# A nanobody against a response regulator domain: reading the interface one substitution at a time

P92 is the residue to find first. This exposed proline sits in a loop of the target, just before the strand that runs through I94, L95 and L96, and beside a helix carrying D103, Q106, A107 and E110. The target is a response regulatory domain-containing protein from Sporomusa, and the binder is a nanobody. Both the structures and the outcomes below are computed, and nobody has yet tested any of these effects at the bench.

Target sequence: MNILLVDDDAGSLLGMKFAIEMMGYTCDDCLSPLEAIEKYFPERHDVAVIDYQMPGLNGFEVLQKMRIKNPALKAIIISGCINIKAETEGQPYILLKKPLGDDFFQALKEIEISSMQAGTTLRENVE

Starting nanobody: QVQLQESGGGLVQPGGSLRLSCAASGTSSLSLYVGWYRQAPGKERELVASIFRSGSANYAESVEGRFTISRDNVKNTLYLQMNSLKPEDTAMYYCRDWISGSWGQGTQVTVSS

The predicted pose of the binder on its target:
């Protein structure tokens, strides 16, 4: 599973990337909303992990722009704030509070399992 | 897909209480991350509360301290205890499984004197 990770804090980005890779996933990281929107490629990235509070565009705005390319993109939004008032989209995404714990890792596993069970079969990825 | 059915809505006076339930059925269980949304007439659907299988919960600011989300992982049932109800809590309440993207059909809550 290939993760696109977006966070404007380089320390957080490095720590999260390491944790994702220790699970056996591939992780592409971005330090800005604009880099993330440019770098996102539907055939490469299976899941987006996006920090909510970033300069310029917040994490929901980044997700909206990515979902122009793939309306079914699965996402985890990460926030230091527990009260996000503008969450009005009907699309599935997971909201997690900082600091990240076991719920983050279980969310990635559940997303992977759900993709296999929903008939979106990974057919020809031979290693 | 998870099939979800809400129940427990009704008409209640301001200051009253209701308990909503959402049952998962079929061969599927509630996923890691589930919760409640609501939609008032003429407004957009908004998050009320969400809960992980671990019991970690999130609440909208407007309901914090009044509402309690919980889940029974054995019965595959999600609950919302709503206390100190206000007229602005009047809405159709939906449960959602975020992993599957499934919605329930909704249960109406009306708070009126």
């Amino acid at each position: 599973m290939n993760i696109l990770l977006v966070d404007d804090d380089a320390g957080s980005l490095l720590g999260m990337k390491f944790a994702i890779e220790m699970m056996g996933y591939t992780c592409d990281d971005c330090l800005s909303p604009l880099e993330a929107i440019e770098k996102y490629f539907p055939e490469r990235h299976d899941v987006a992990v996006i920090d909510y509070q970033m300069p310029g565009l917040n994490g929901f705005e980044v997700l909206q722009k990515m979902r122009i390319k793939n309306p079914a993109l699965k996402a985890i939004i990460i926030s230091g704030c527990i009260n996000i008032k503008a969450e009005t989209e009907g699309q599935p995404y997971i909201l997690l509070k900082k600091p990240l714990g076991d719920d983050f890792f279980q969310a990635l596993k559940e997303i992977e399992i759900s993709s296999m069970q929903a008939g979106t079969t990974l057919r020809e990825n031979v290693e | 897909q998870v099939q979800l059915q809400e129940s427990g809505g009704g008409l209640v006076q301001p200051g009253g209480s209701l308990r909503l339930s959402c049952a998962a059925s079929g061969t599927s269980s509630l996923s890691l991350y589930v919760g409640w949304y609501r939609q008032a007439p003429g407004k957009e659907r908004e998050l009320v509360a969400s809960i992980f299988r671990s019991g970690s919960a999130n609440y909208a600011e407007s309901v914090e301290g009044r509402f309690t989300i919980s889940r029974d992982n054995v019965k595959n049932t999600l609950y919302l205890q709503m206390n100190s109800l206000k007229p602005e809590d009047t809405a159709m309440y939906y449960c959602r499984d975020w992993i599957s993207g499934s919605w329930g059909q909704g249960t109406q809550v009306t708070v009126s004197s």

Residues are numbered straight along each chain, not by an antibody scheme. In the starting model, binder W98 in CDR3 packs against P92, Y93 and I94, while F52 in CDR2 covers I94, L96 and D103. R53 forms a salt bridge with E110, and S54 and S56 both hydrogen-bond to D103. This design is the first template.

1. What do two tyrosine hydroxyls contribute? The variant Y33F/Y59F removes both, and it is predicted to be deleterious, so the template stays. In CDR1, Y33 packs on target I94 and its side chain hydrogen-bonds to the backbone of L95. Y59, in CDR2, has no steady contact. Phenylalanine keeps the ring but cannot make that hydrogen bond, which may be part of the problem. The model finds no reliable placement for the variant, and the two substitutions are not separated.

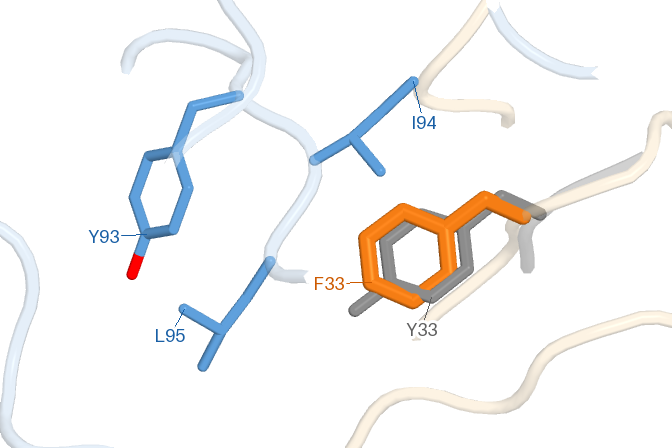
Y33F beside target residues Y93, I94 and L95, with the old side chain in gray, the new one in orange and the target's residues in blue. Throughout, dashed lines are the polar contacts of just the one model drawn; the text goes by what most predictions agree on, which may be fewer bonds.

2. Does the CDR3 position facing P92 need a positive charge? R96Q swaps arginine for neutral glutamine, and it is predicted to be beneficial, so it becomes the new template. Both side chains pack on P92. Glutamine may suit this spot because it keeps the contact without placing a charge against a nonpolar proline. Framework W103 also gains packing on P92, though E44 now lies near the target's E89, a pairing of like charges that should not help.

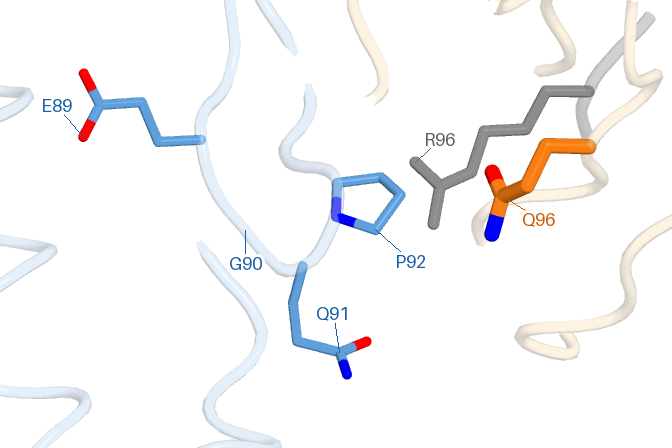
R96Q near target residues E89, G90, Q91 and P92.

3. Can a small polar residue stand in for a greasy one in CDR1? In L32S/Y59F the model sees an essentially neutral change, and the template is kept. L32 packs on Q106 and A107 of the target helix, and its backbone hydrogen-bonds to E110. S32 loses the packing, keeps the backbone bond and adds a side-chain hydrogen bond to E110, which plausibly offsets the loss. Y59 only grazes I84 before the change, and F59 has no steady contact.

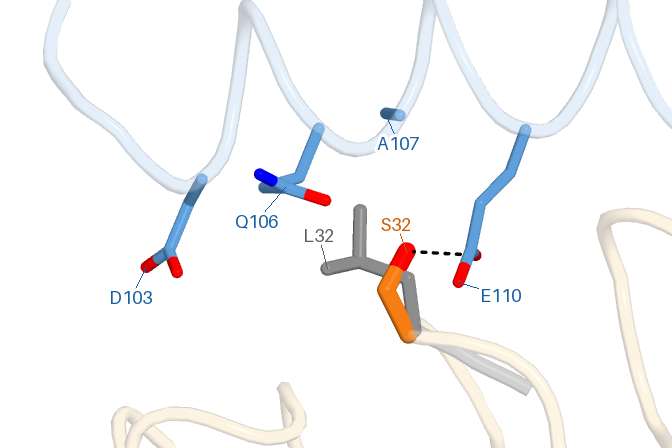
L32S facing target residues D103, Q106, A107 and E110.

4. How does CDR2 respond to a proline at position 54? S54P is far less likely to bind, by the model, and the template is unchanged. S54 hydrogen-bonds to the target's D103. Proline's side chain has no polar group to replace that bond, a likely contributor to the drop. No trustworthy pose emerges for the variant, so its actual contacts remain unknown.

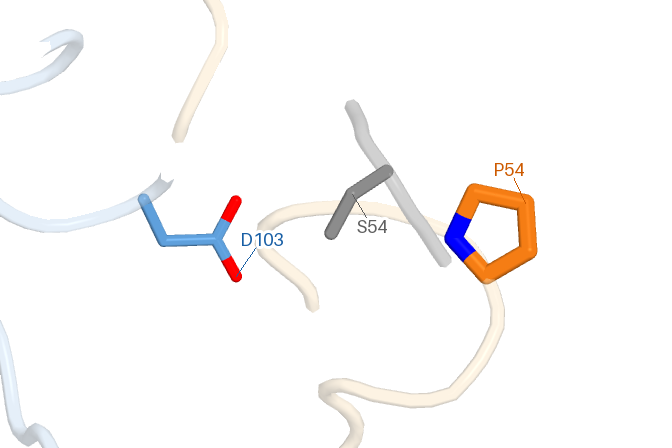
S54P laid onto the earlier design's pose, with target residue D103.

5. What if CDR3 loses a little bulk while CDR2 gains a charge? Y59K/I99V is predicted to be neutral and is not carried forward. V99 keeps what I99 had: packing on E110 and a backbone hydrogen bond to K74. Valine is only slightly smaller than isoleucine, which fits the lack of change. K59 finds no steady partner, just as Y59 had little more than a brush with I84.

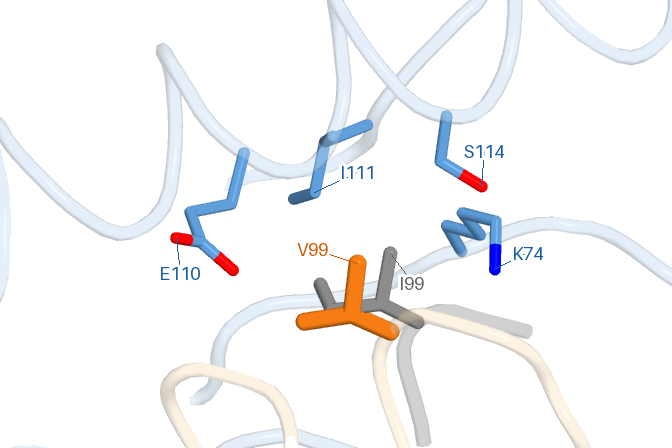
I99V with target residues K74, E110, I111 and S114.

6. Does arginine at 96 look different when position 32 is polar? L32N/Q96R brings back the original arginine and puts asparagine in CDR1; its predicted effect is close to nil, so the template stands. N32 keeps the backbone bond to E110 but loses the packing on Q106 and A107. R96 still packs on P92 and adds a hydrogen bond to the backbone of G90. The whole pose shifts, however, and W98 loses its hydrogen bond to the backbone of P92. Gains and losses may cancel, but the pair cannot say which substitution does what.

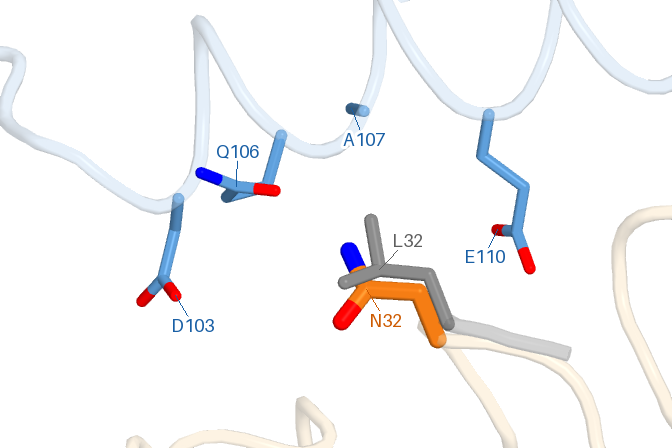
L32N near target residues D103, Q106, A107 and E110.

7. Can the I94 contact and the E110 contact both tolerate more polar side chains? Y33Q/I99T is predicted to be strongly deleterious, leaving the template in place. Y33 packs on I94, and I99 packs on E110. Glutamine has no aromatic ring to lay on I94, and threonine is more polar than isoleucine; either could weaken the packing. The model offers no dependable pose, and the blame cannot be divided.

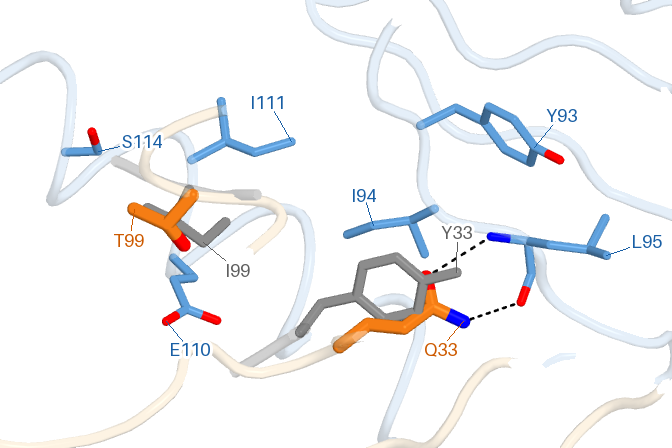
Y33Q and I99T with target residues Y93, I94, L95, E110, I111 and S114.

8. What remains if two CDR2 side chains are trimmed? S56G/Y59S is less likely to bind, by the model, and is set aside. S56 hydrogen-bonds to D103, whereas G56, with no side chain, makes no steady contact. That lost bond is the more visible change, since Y59 only skims I84 to begin with. Still, the two were altered together, so this remains an inference.

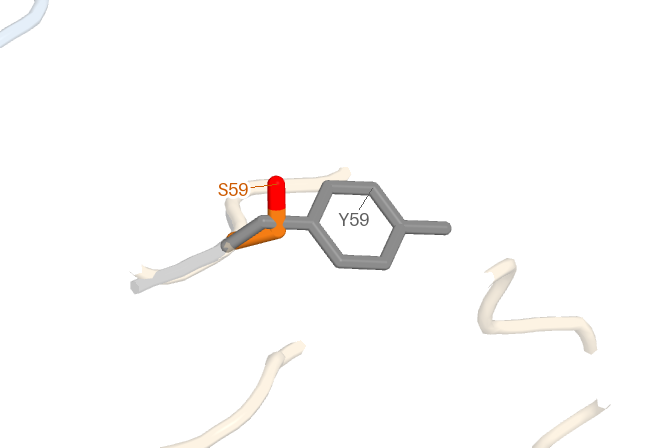
Y59S, where no target residue is close enough to be drawn.

9. Is a large aromatic needed at the centre of CDR3, or will another hydrophobic residue do? W98L tests this alone, and it is predicted to be strongly deleterious; the template holds. W98 packs across K74, A75, P92, Y93, I94 and I111, and its side chain hydrogen-bonds to the backbone of P92. Leucine is smaller and has no polar group, so it probably cannot cover the same ground or replace that bond. The variant has no pose worth trusting.

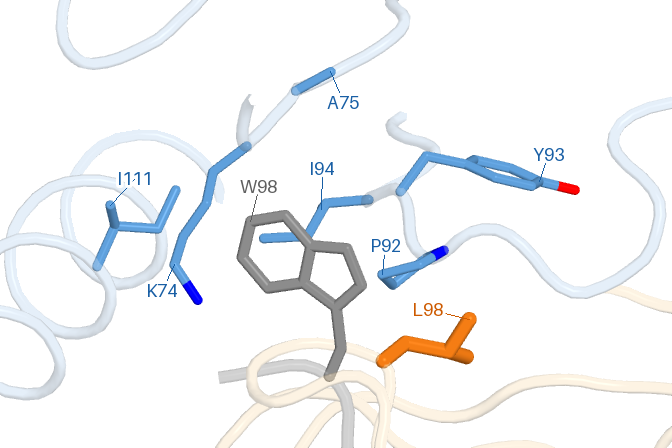
W98L among target residues K74, A75, P92, Y93, I94 and I111.

10. Would a bigger ring in CDR2 cover more of the target? F52W/I99T is much less likely to bind, by the model, and goes no further. F52 packs on I94, L96 and D103, a snug position where tryptophan's extra size may not fit. But I99T changes the E110 contact at the same time, and without a reliable placement the cause stays open.

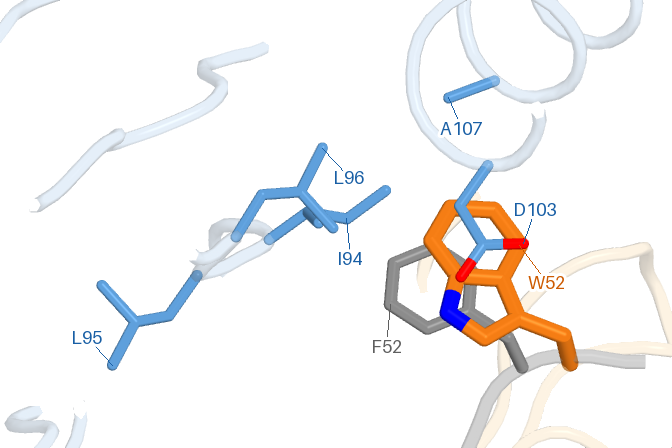
F52W near target residues I94, L95, L96, D103 and A107.

11. Can CDR1 trade a leucine for asparagine and a tyrosine for methionine? For L32N/Y33M the prediction is strongly deleterious, and the template remains. L32 packs on Q106 and A107; Y33 packs on I94. Methionine is hydrophobic but not aromatic, so it may be a poor substitute against I94. L32N was tolerated in an earlier pairing, which draws suspicion towards Y33M without proving it. Again, the pose is too uncertain to read.

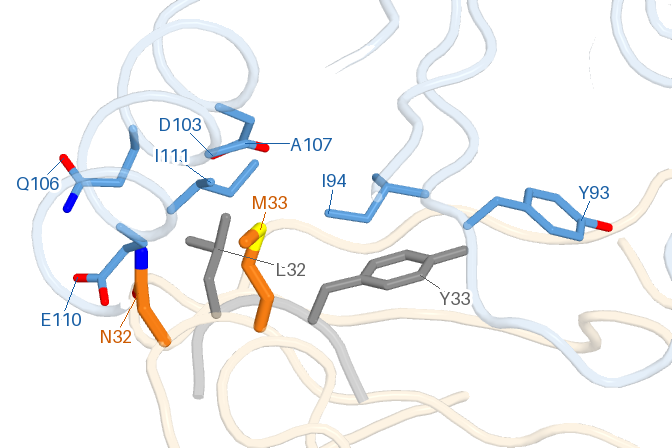
L32N and Y33M with target residues Y93, I94, D103, Q106, A107, E110 and I111.

12. What if a negative charge enters CDR1 while S54 loses its hydroxyl? S31D/S54A is predicted to be deleterious, so nothing is carried forward. S31 lies at the margin of E110, and S54 hydrogen-bonds to D103. Alanine cannot make that bond, and an aspartate near E110 would risk repulsion. Either could matter; the paired test and unsettled pose do not distinguish them.

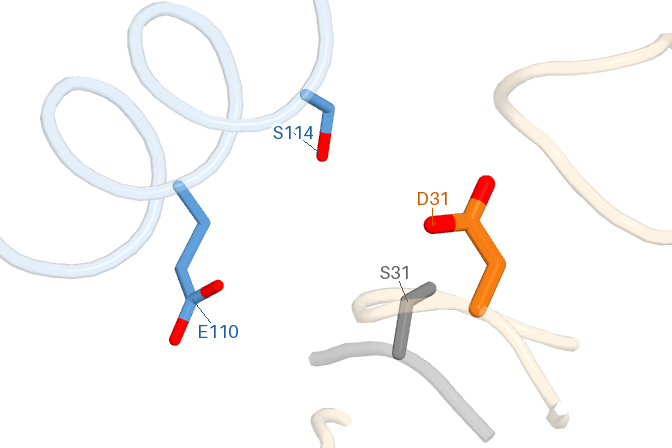
S31D near target residues E110 and S114.

13. Does Y33F look any different alongside a glycine in CDR2? Y33F/N58G is far less likely to bind, by the model, and the template is retained. Y33 packs on I94, while N58 makes only marginal contact with L95. Losing the tyrosine hydroxyl is again a plausible cost, but glycine also removes a whole side chain and adds backbone freedom. No clear pose separates the two.

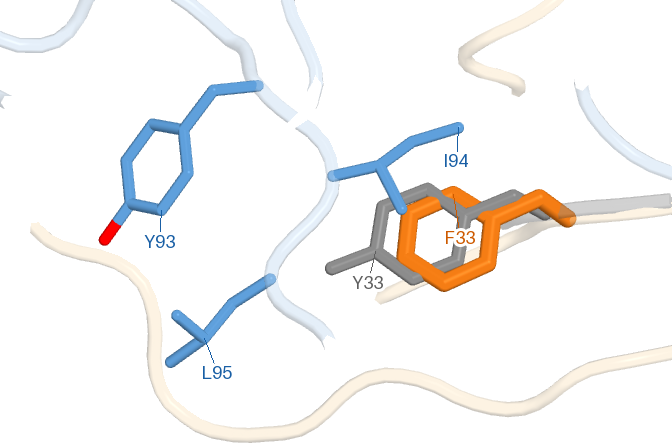
Y33F beside target residues Y93, I94 and L95.

14. Can CDR1 fill more space against the helix while CDR2 keeps a polar group? L32F/S56N is predicted to be beneficial and becomes the new template. F32 packs on D103, Q106, A107 and E110, a broader contact than L32 had, though the backbone bond to E110 disappears. N56 preserves the hydrogen bond to D103. The larger ring may explain the gain, but the substitutions came as a pair. W98 also picks up Q91, and E44 no longer sits close to E89.

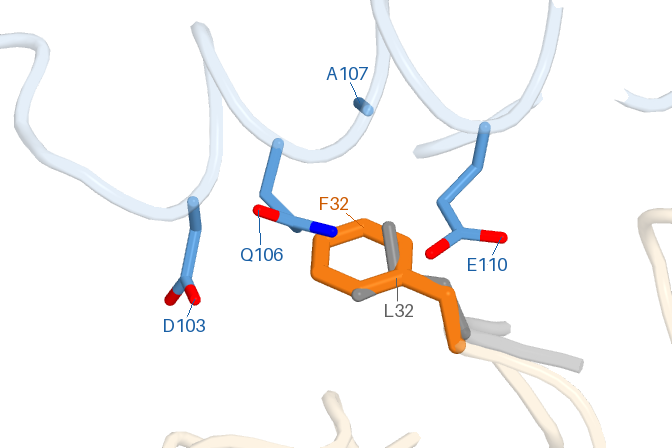
L32F against target residues D103, Q106, A107 and E110.

15. Is a hydroxyl at position 54 enough if it arrives on a large ring? S54Y is predicted to be strongly deleterious, and the template stays put. S54's hydrogen bond to D103 vanishes, and Y54 makes no steady contact. Since tyrosine also carries a hydroxyl, its bulk is the likelier difficulty. Elsewhere, Y37 loses its packing on P92 and W98 loses its contacts with Q91.

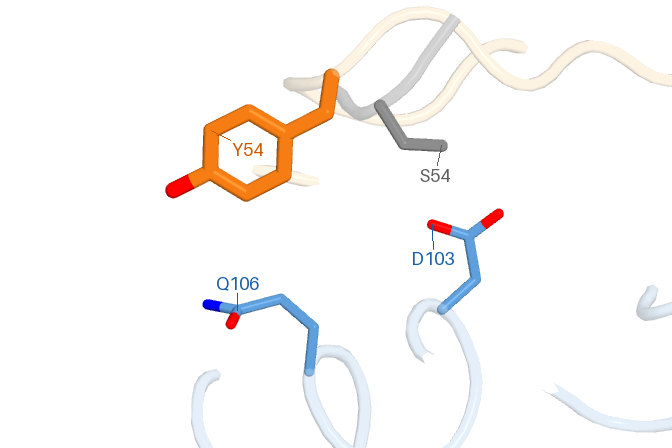
S54Y near target residues D103 and Q106.

16. What does reshaping two hydrophobic side chains do? A57V/I99L is predicted to be beneficial and replaces the template. V57, in CDR2, makes a backbone hydrogen bond to K97, where A57 had only marginal contact. L99, in CDR3, packs on E110, I111 and S114, whereas I99 reached only E110. Leucine's different shape may let it cover more of the helix, but the contribution of each substitution is unresolved.

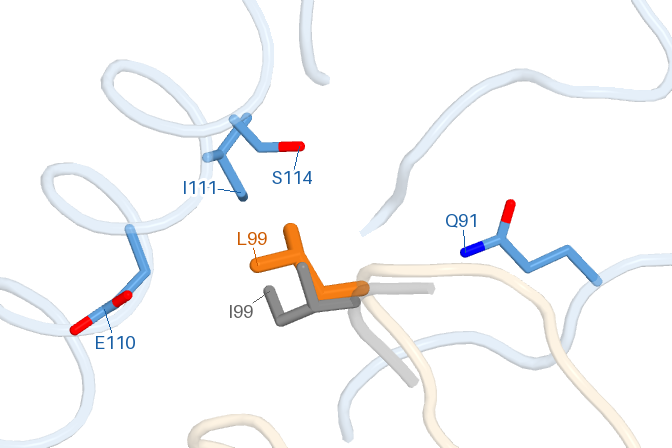
I99L with target residues Q91, E110, I111 and S114.

That last variant is the overall best, predicted to be far better than the starting nanobody. It combines L32F, S56N, A57V, R96Q and I99L, and its modelled interface is confident.

Final nanobody: QVQLQESGGGLVQPGGSLRLSCAASGTSSLSFYVGWYRQAPGKERELVASIFRSGNVNYAESVEGRFTISRDNVKNTLYLQMNSLKPEDTAMYYCQDWLSGSWGQGTQVTVSS

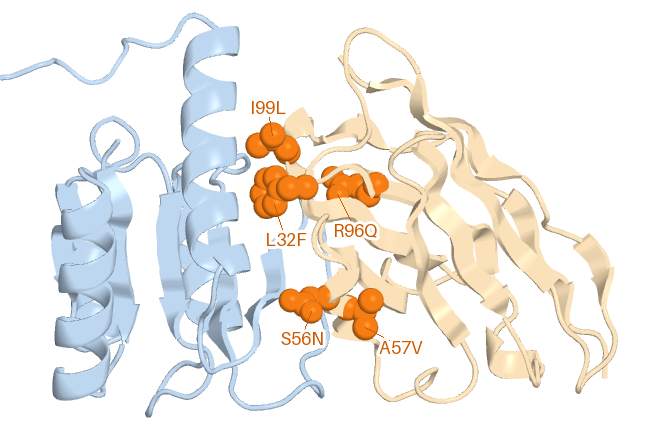
The whole final complex, with the target in pale blue, the binder in pale orange and the side chains that differ from the start shown as orange spheres.

What does this target want from a binder? The predictions favor a large aromatic at 98 to cover P92, Y93 and I94; leucine alone is a poor replacement. They favor keeping Y33 against I94 and L95, although every substitution there came with another. F52 is best left as it is, with the same caution. At 54, a small side chain that can hydrogen-bond to D103 looks right: proline and tyrosine each fare badly alone. At 56, serine or asparagine can serve D103, while glycine is suspect. Position 32 tolerates polar residues in some pairings, but phenylalanine appears in a better one. At 99, a hydrophobic side chain suits the helix, with leucine promising and threonine doubtful. Neutral glutamine at 96 improves on arginine in the direct test, though the later reversal, paired with L32N, is neutral. R53, never varied, keeps its salt bridge with E110 in the final model and is sensibly preserved. Above all, avoid shrinking the central aromatic, crowding the D103 contact or adding negative charge near E110.